The target is small ribosomal subunit protein uS8c: MGNDIIANMITAIRNANLGRAETVEVPATNLTRNIAKILLREGFIESFSEHQENKNSFLIFILKYRGKKRKPYITTLRRISKPGLRIYSNYQEIPRVLGGTGIVILSTSRGIITDREARQKQVGGEILCYVW

The starting binder is a nanobody, numbered sequentially along its chain: QVQLQESGGGLVQAGGSLRLSCATSTHTLSRYMMAWFRQAPGKEREFVAVLSRSGRYTDYANSVKNRFTISRDNAKNTVYLQMNSLKPEDTAVYYCAAARNPDNWRSSEDYDNWGQGTQVTVSS

This is the structural model for those sequences.
């Protein structure tokens, strides 16, 4: 259920970054809202907001770029857990991304959280994606 | 803790133009989402326009789209609302607002810094 939504969000962000678009739209779900909050808090996006159109809710992300080359702040979003091949980890075995420069986003009993928060709370969960 | 003060309101004939100014106390406008809201007598405060912290993204209420333009001058620490093709239904008190990270930039509840407002009256 949520797996297709995450893959679609990753593709939309990747395509927006390639074109240096200022924004990207994704469907509004509890999952995408929580991922958006993490991306905002961790500095990967400038902001996001929820909007409604024709009974459907969507999020608009304001994307960030740096330097004269306008390099995207989100370099890579990699889907890890997929339908038919779910990937889980306890808090001690969560992979480090780029030596700690990137983050791992997990779905846990304590909600959608980062690898750092998962270690602090000593909870494991499903590894949704990597961000760097 | 940004102090905001609007100016530039007044009485104008329908079809006319006004430019509102919002002087801010901050020297770092790039830290804030800046917005304009308005409130007509007997109505709730409604969203007009917002400018992103980078200055690269703007959003407008449908009722003012293509007639109003939000902008800023970082050197003067001032945000503007250029209002063209004014209509009587644009009559309202206009408020400047600021927030660092609003969850919904169209929602007045998400802004924590407000000016005192400036009256715009559009006569037919």
């Amino acid at each position: 259920m949520g797996n297709d939504i995450i893959a679609n969000m990753i593709t939309a962000i990747r395509n927006a970054n390639l074109g240096r678009a200022e924004t990207v739209e994704v469907p509004a779900t509890n999952l995408t809202r929580n991922i958006a909050k993490i991306l905002l808090r961790e500095g990967f996006i400038e902001s996001f907001s929820e909007h409604q159109e024709n009974k459907n809710s969507f999020l608009i992300f304001i994307l960030k770029y740096r330097g004269k080359k306008r390099k995207p702040y989100i370099t890579t979003l990699r889907r890890i857990s997929k339908p038919g091949l779910r990937i889980y980890s306890n808090y001690q075995e969560i992979p480090r991304v780029l030596g700690g420069t990137g983050i791992v986003i997990l779905s846990t009993s304590r909600g959608i959280i980062t690898d750092r928060e998962a270690r602090q709370k000593q909870v494991g969960g499903e590894i949704l994606c990597y961000v760097w | 803790q940004v102090q905001l003060q609007e100016s530039g309101g007044g009485l104008v004939q329908a079809g006319g133009s006004l430019r509102l100014s919002c002087a801010t106390s901050t020297h770092t406008l790039s830290r804030y989402m800046m917005a304009w809201f308005r409130q007509a007598p007997g109505k709730e405060r409604e969203f007009v326009a917002v400018l992103s912290r980078s200055g690269r993204y703007t959003d407008y209420a449908n009722s003012v789209k293509n007639r109003f333009t939000i902008s800023r001058d970082n050197a003067k620490n001032t945000v503007y609302l250029q209002m063209n093709s004014l209509k009587p239904e644009d009559t309202a008190v206009y408020y400047c607002a600021a927030a660092r990270n609003p969850d919904n930039w169209r929602s007045s509840e998400d802004y924590d810094n407000w000016g005192q407002g400036t009256q715009v009256t559009v006569s037919s």

None of these binders has been made or assayed, and all structures and outcomes are computed predictions.

The first design changes binder Tyr57 to Trp in CDR2 and Pro102 to Arg in CDR3, and is predicted to destabilize the complex relative to the starting nanobody, our initial reference. Tyr57 rests against target Thr23 and Ile62, while Pro102 only grazes target Ser47 and Phe48. Both replacements are larger and may crowd the surface, but the variant cannot be placed reliably.

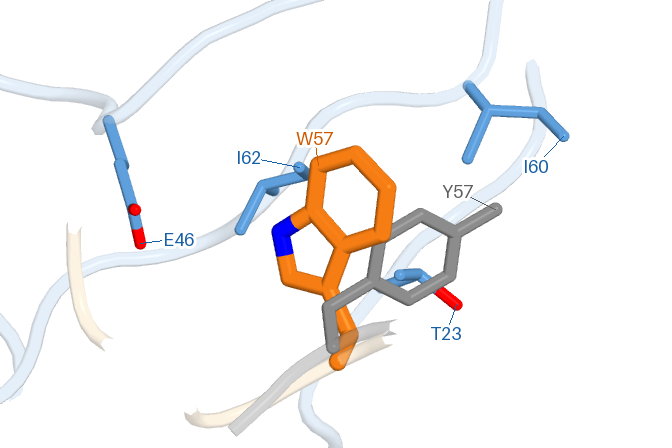
Binder Tyr57 to Trp is overlaid on the reference pose, with the old side chain gray, the new one orange, and target Thr23, Glu46, Ile60 and Ile62 blue. Each close-up shows one of several predicted models, with close polar atoms joined by dashes; the text counts only contacts that most of the models share.

Pairing Tyr57 to Trp with Pro102 to Ser is also predicted to destabilize the complex. The binding geometry is again uncertain. Since serine is small, suspicion shifts to the shared tryptophan, although losing proline's rigidity could also matter.

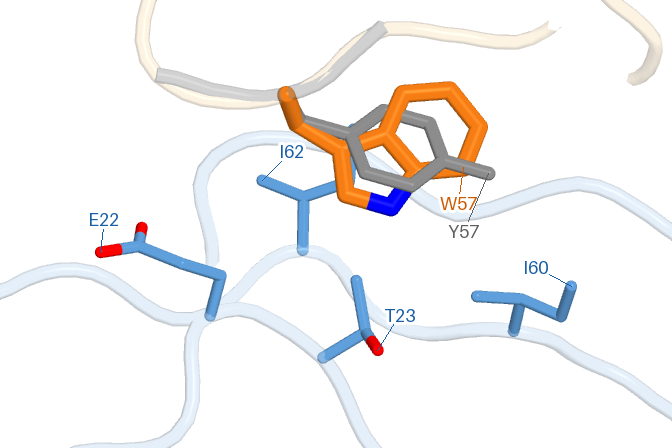
Tyr57 to Trp is overlaid on the reference pose near target Thr23 and Ile62.

With Asn104 to Ser and Trp105 to Phe in CDR3, the prediction is a destabilized complex. Asn104 hydrogen-bonds to target Ser49 and the Glu50 backbone, and Trp105 covers target Phe48, Ser49, His51, Ile60 and Ile62. Shrinking both may loosen this patch, though no dependable pose shows how.

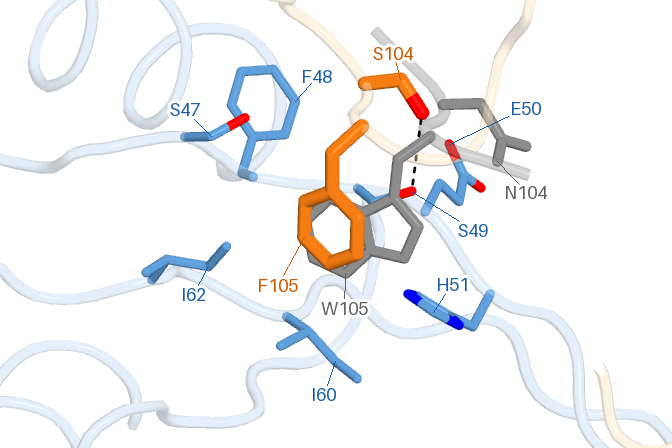
Asn104 to Ser and Trp105 to Phe appear beside target Phe48, Ser49, Glu50 and Ile62.

Changing Ser54 to Asp and Asp59 to Glu in CDR2 is expected to destabilize the complex. Ser54 hydrogen-bonds to target Glu46, whereas Asp59 merely brushes target His51. The new contacts are unresolved, but an aspartate beside Glu46 would plausibly bring charge repulsion.

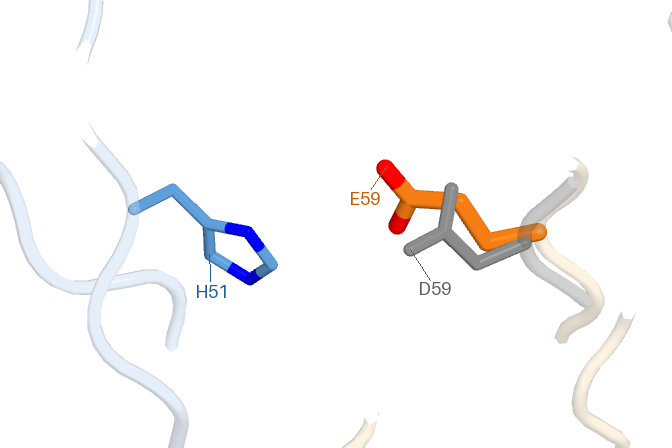
Asp59 to Glu is superimposed on the reference pose beside target His51.

Ser52 to Trp and Tyr57 to Trp, both in CDR2, are together predicted to destabilize the complex. Ser52 lies just within reach of target Glu46 and Ile62, where an indole ring may not fit, and no clear pose emerges. Every design containing Trp57 has lost ground, though none tests it alone.

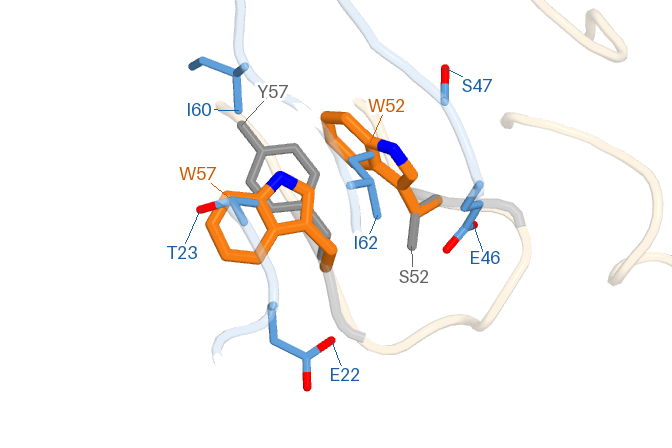
Ser52 to Trp and Tyr57 to Trp are overlaid on the reference pose near target Thr23, Glu46 and Ile62.

The next design changes Pro102 to Ala and Asp103 to Glu in CDR3, and is predicted to stabilize the complex. Both old residues only skim the target. Now Ala102 makes a backbone hydrogen bond to target Ser47, and Glu103 lies against target Lys37, Leu40 and Phe48, forming a salt bridge with the lysine. Glutamate's extra methylene probably supplies the reach. Elsewhere, binder Ser52 settles against target Ile62, while binder Ser54 loses its backbone bond to target Glu46. This design becomes the reference.

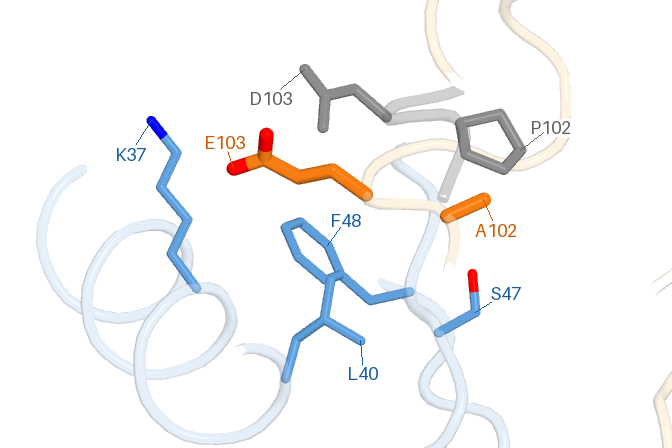
Pro102 to Ala and Asp103 to Glu are shown with target Lys37, Leu40, Ser47 and Phe48.

Asn101 to Ala, Ala102 to Pro and Asn104 to Asp, all in CDR3, are computed to stabilize the complex further. Ala101 keeps the contact with target Leu40. The restored Pro102 and the new Asp104 retain hydrogen bonds to target Ser47 and Ser49, respectively, and add packing against them, so the Ser47 bond does not require alanine. Binder Met33 also gains contact with target Ile62. A closer fit along the target strand may explain the gain, and all three changes carry forward.

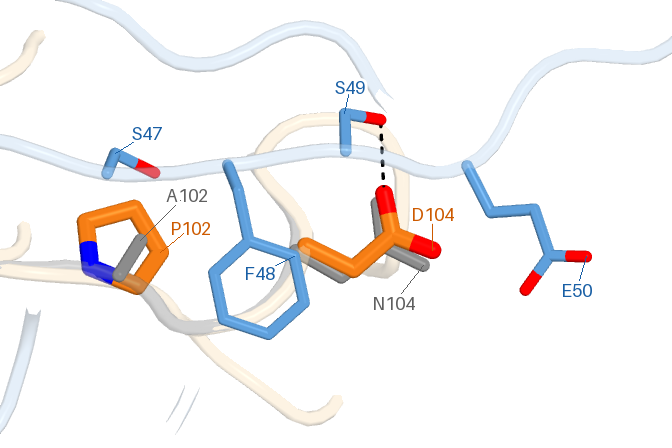
Ala102 to Pro and Asn104 to Asp lie alongside target Ser47 through Glu50.

In CDR2, Ser54 to Gly with Tyr57 to Met is predicted to destabilize the complex severely. Ser54 now has little contact, but Tyr57 still sits on target Thr23 and Ile62. The variant has no trustworthy pose. Losing the flat ring while making the loop more flexible is a possible cause.

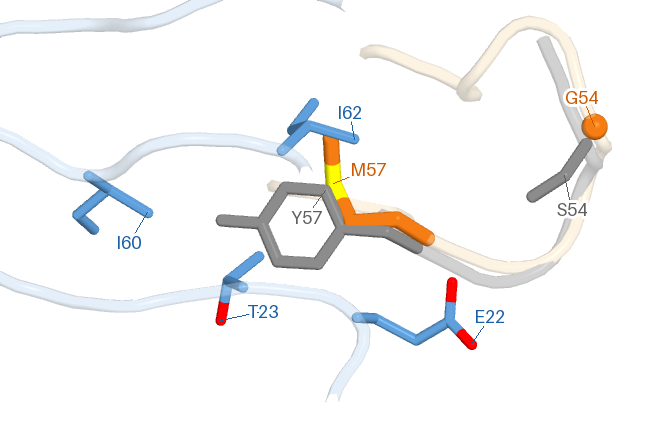
Ser54 to Gly and Tyr57 to Met are overlaid on the reference pose near target Glu22, Thr23 and Ile62.

Combining Arg31 to Asp in CDR1 with Glu103 to Asp is expected to destabilize the complex. Neither residue at position 31 holds a lasting contact. Glu103 touches target Leu40 and Phe48 in this reference, whereas Asp103 reaches only Leu40, which again suggests that length matters.

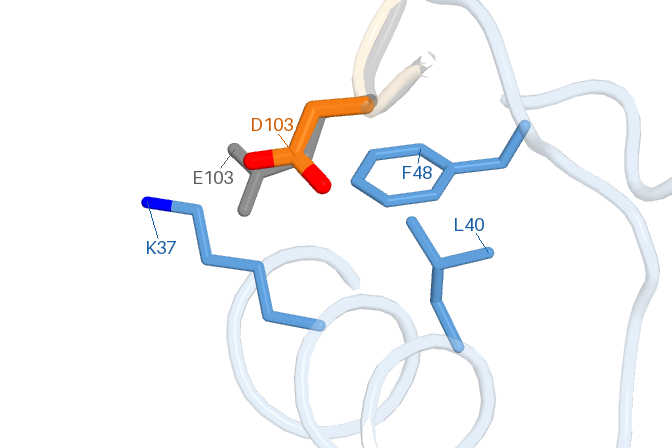
Glu103 to Asp is shown with target Lys37, Leu40 and Phe48.

When Arg31 to Asp and Glu103 to Asp are joined by Met33 to Leu in CDR1, the predicted destabilization is large. Met33 contacts target Glu46, Ser47 and Ile62, a span that shorter, branched leucine may not cover. Leucine seems costly in this setting, although the new geometry is uncertain.

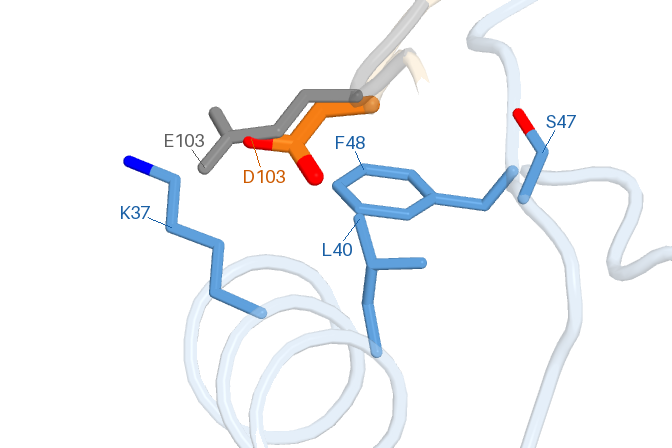
Glu103 to Asp is superimposed on the reference pose near target Lys37, Leu40 and Phe48.

Arg31 to Asp with Asp110 to Ser in CDR3 is predicted to stabilize the complex. Neither position engages the target consistently before or after, so contacts do not explain the result. Both changes enter the reference.

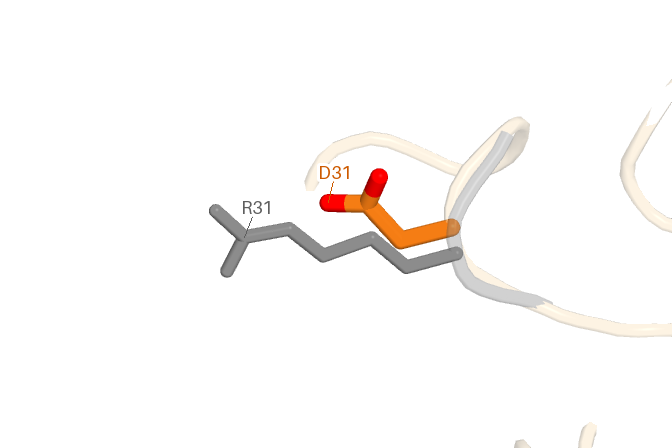
Arg31 to Asp is shown with no target residue near enough to draw.

For Met33 to Leu with Trp105 to Phe, the prediction is a stabilized complex. Leu33 keeps only the contact with target Glu46. Phe105, however, covers the same target residues as tryptophan (Ser47, Phe48, Ser49, Ile60 and Ile62) and adds a backbone-to-backbone hydrogen bond with Phe48. Binder Arg106 shifts from target His51 to Ser49. The smaller ring may let the main chain approach the strand more closely. Both changes are kept. Each appeared earlier in a losing design, so their effects probably depend on the surrounding sequence.

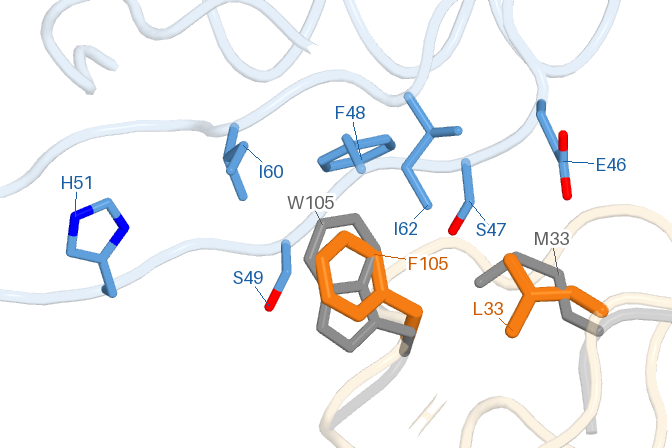
Met33 to Leu and Trp105 to Phe appear with target Glu46, Phe48, Ile60 and Ile62.

Ser52 to Asp and Phe105 to Ser are predicted to destabilize the complex greatly. The variant cannot be positioned with confidence, but serine is unlikely to replace a ring lying on target Phe48, Ile60 and Ile62. Asp52 may also be repelled by target Glu46.

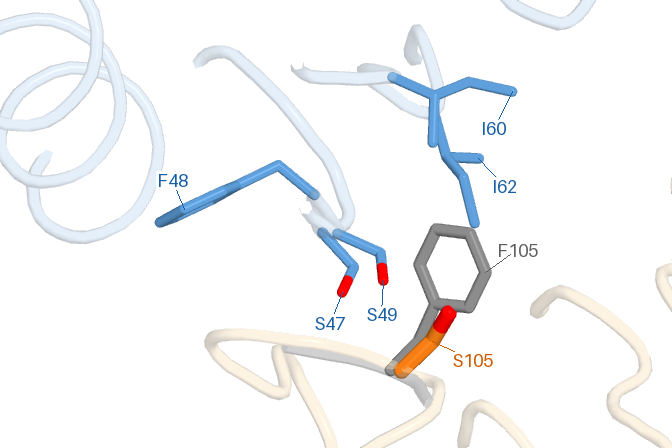
Phe105 to Ser is overlaid on the reference pose against target Phe48, Ile60 and Ile62.

Changing Leu33 to Trp and Asp104 to Leu strongly destabilizes the modelled complex. A leucine side chain cannot reproduce aspartate's hydrogen bonding to target Ser49, and tryptophan may be too bulky beside target Glu46. No reliable pose is available to check either idea.

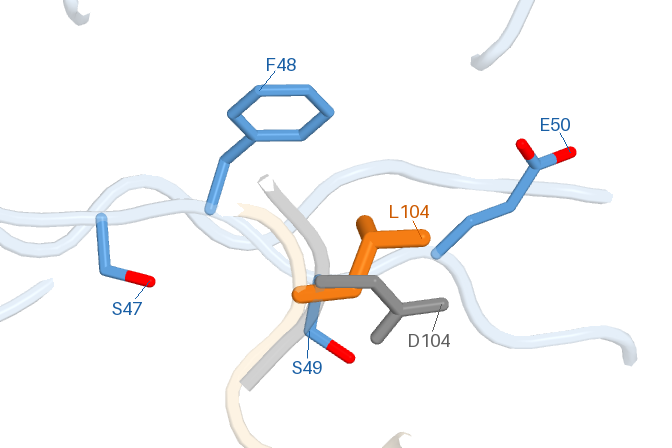
Asp104 to Leu is shown beside target Ser47 through Glu50.

A design with Ser54 to Ala and Ala101 to Val is predicted to destabilize the complex sharply. Position 54 loses only a faint touch on target Glu22, and valine meets target Leu40 as alanine does. These contacts do not account for so large an effect.

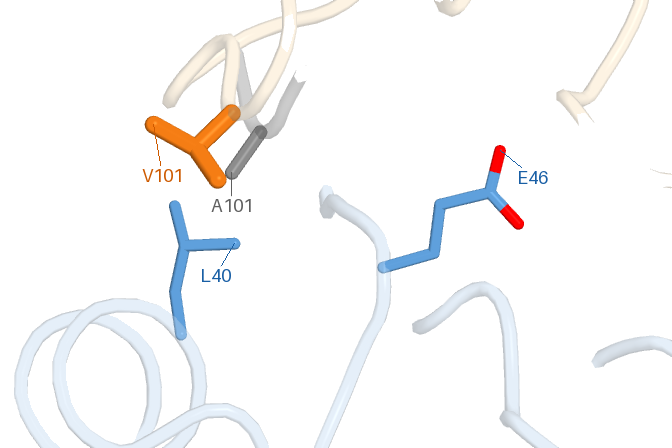
Ala101 to Val is shown near target Leu40 and Glu46.

Arg56 to Trp in CDR2 with Glu103 to Phe is expected to destabilize the complex substantially. Trp56 keeps arginine's contact with target Glu22 but loses target Arg70. Phe103 retains target Phe48 but gives up Lys37 and Leu40, and binder Arg106 leaves target Ser49. Any relief of repulsion between Arg56 and target Arg70 appears outweighed, perhaps because the old side chains complement the charges of Glu22 and Lys37.

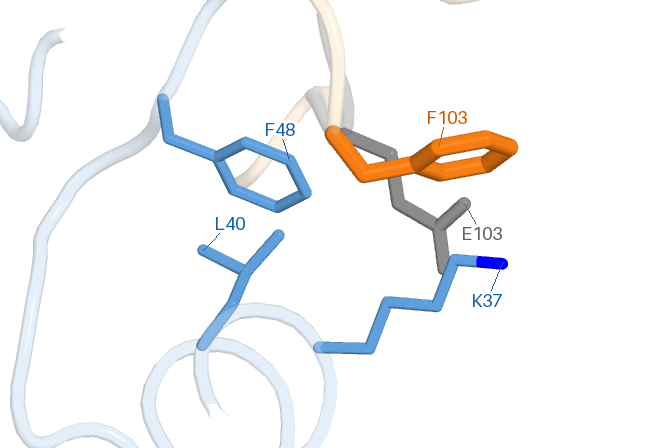
Glu103 to Phe appears with target Lys37, Leu40 and Phe48.

Within CDR3, Arg100 to Tyr and Phe105 to Val bring a large predicted destabilization. Arg100 hardly reaches target Glu46, whereas Phe105 has broad contacts. The new pose is uncertain, but the result suggests that a small hydrophobic residue cannot stand in for the ring.

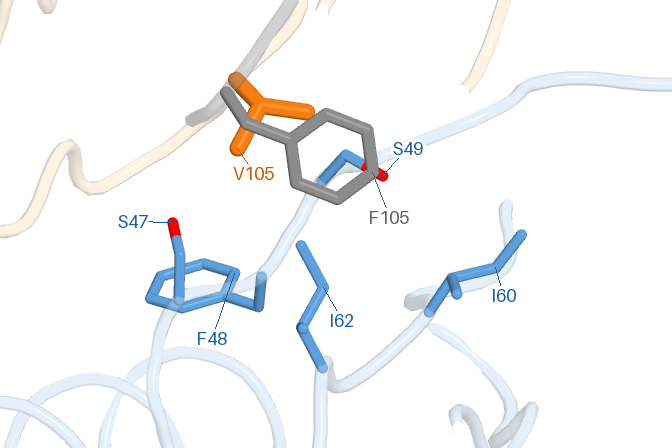
Phe105 to Val is overlaid on the reference pose against target Phe48, Ile60 and Ile62.

Leu33 to Pro with Pro102 to Ile is predicted to destabilize the complex severely. Pro33 still touches target Glu46, while Ile102 trades the target Ser47 contacts for a main-chain hydrogen bond with Phe48. Binder Tyr57 gains target Ile60, but binder Phe105 and Arg106 lose target Ser47 and Ser49, respectively. CDR3 may sit less well along the strand, and Pro33 may strain its own backbone.

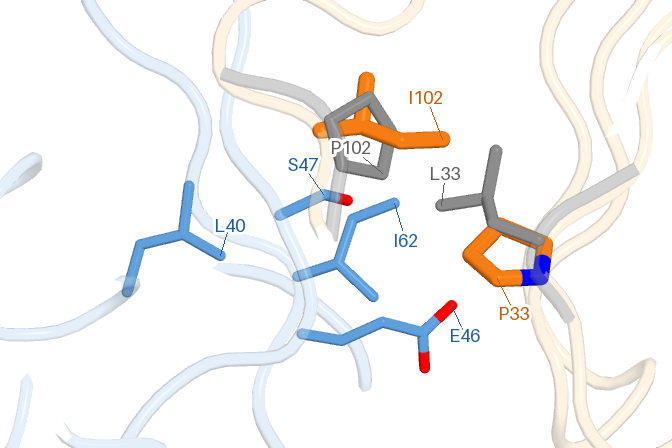
Leu33 to Pro and Pro102 to Ile are shown with target Leu40, Glu46, Ser47 and Ile62.

The best design overall carries Arg31 to Asp, Met33 to Leu, Asn101 to Ala, Asp103 to Glu, Asn104 to Asp, Trp105 to Phe and Asp110 to Ser. Its interface is confidently modelled, and its complex is predicted to be far more stable than the starting one.

Its sequence is: QVQLQESGGGLVQAGGSLRLSCATSTHTLSDYLMAWFRQAPGKEREFVAVLSRSGRYTDYANSVKNRFTISRDNAKNTVYLQMNSLKPEDTAVYYCAAARAPEDFRSSESYDNWGQGTQVTVSS

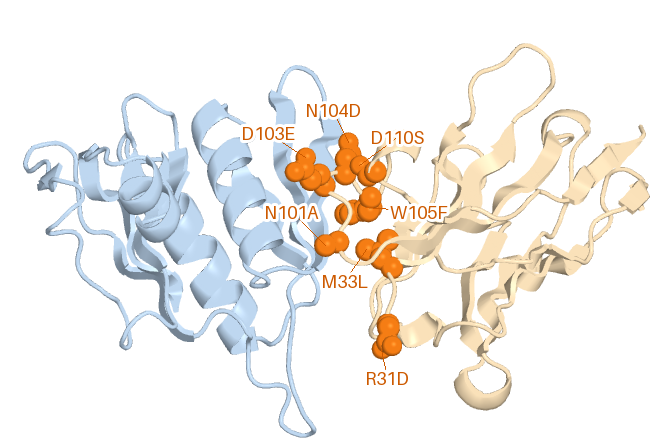
The final complex shows the target in pale blue and the binder in pale orange, with side chains that differ from the start as orange spheres.

Against this target, the predictions favor a CDR3 that fits closely along the strand from Ser47 to Ser49. In the binder, that means a small Ala101 against target Leu40, Pro102 on target Ser47, a Glu103 long enough to reach target Lys37, Leu40 and Phe48, and a hydrogen-bonding Asp104 at target Ser49. Position 105 favors an aromatic ring over target Phe48, Ile60 and Ile62. Support comes from binder Tyr57 on target Thr23 and Ile62, binder Arg56 on target Glu22, and binder Leu33 and Arg53 on target Glu46.

The predictions disfavor removing the ring at binder position 105, replacing Tyr57 or Ser54, shortening Glu103 or making it aromatic, and placing acidic or very bulky side chains near target Glu46. Because the changes come in groups, these preferences for individual positions remain inferences.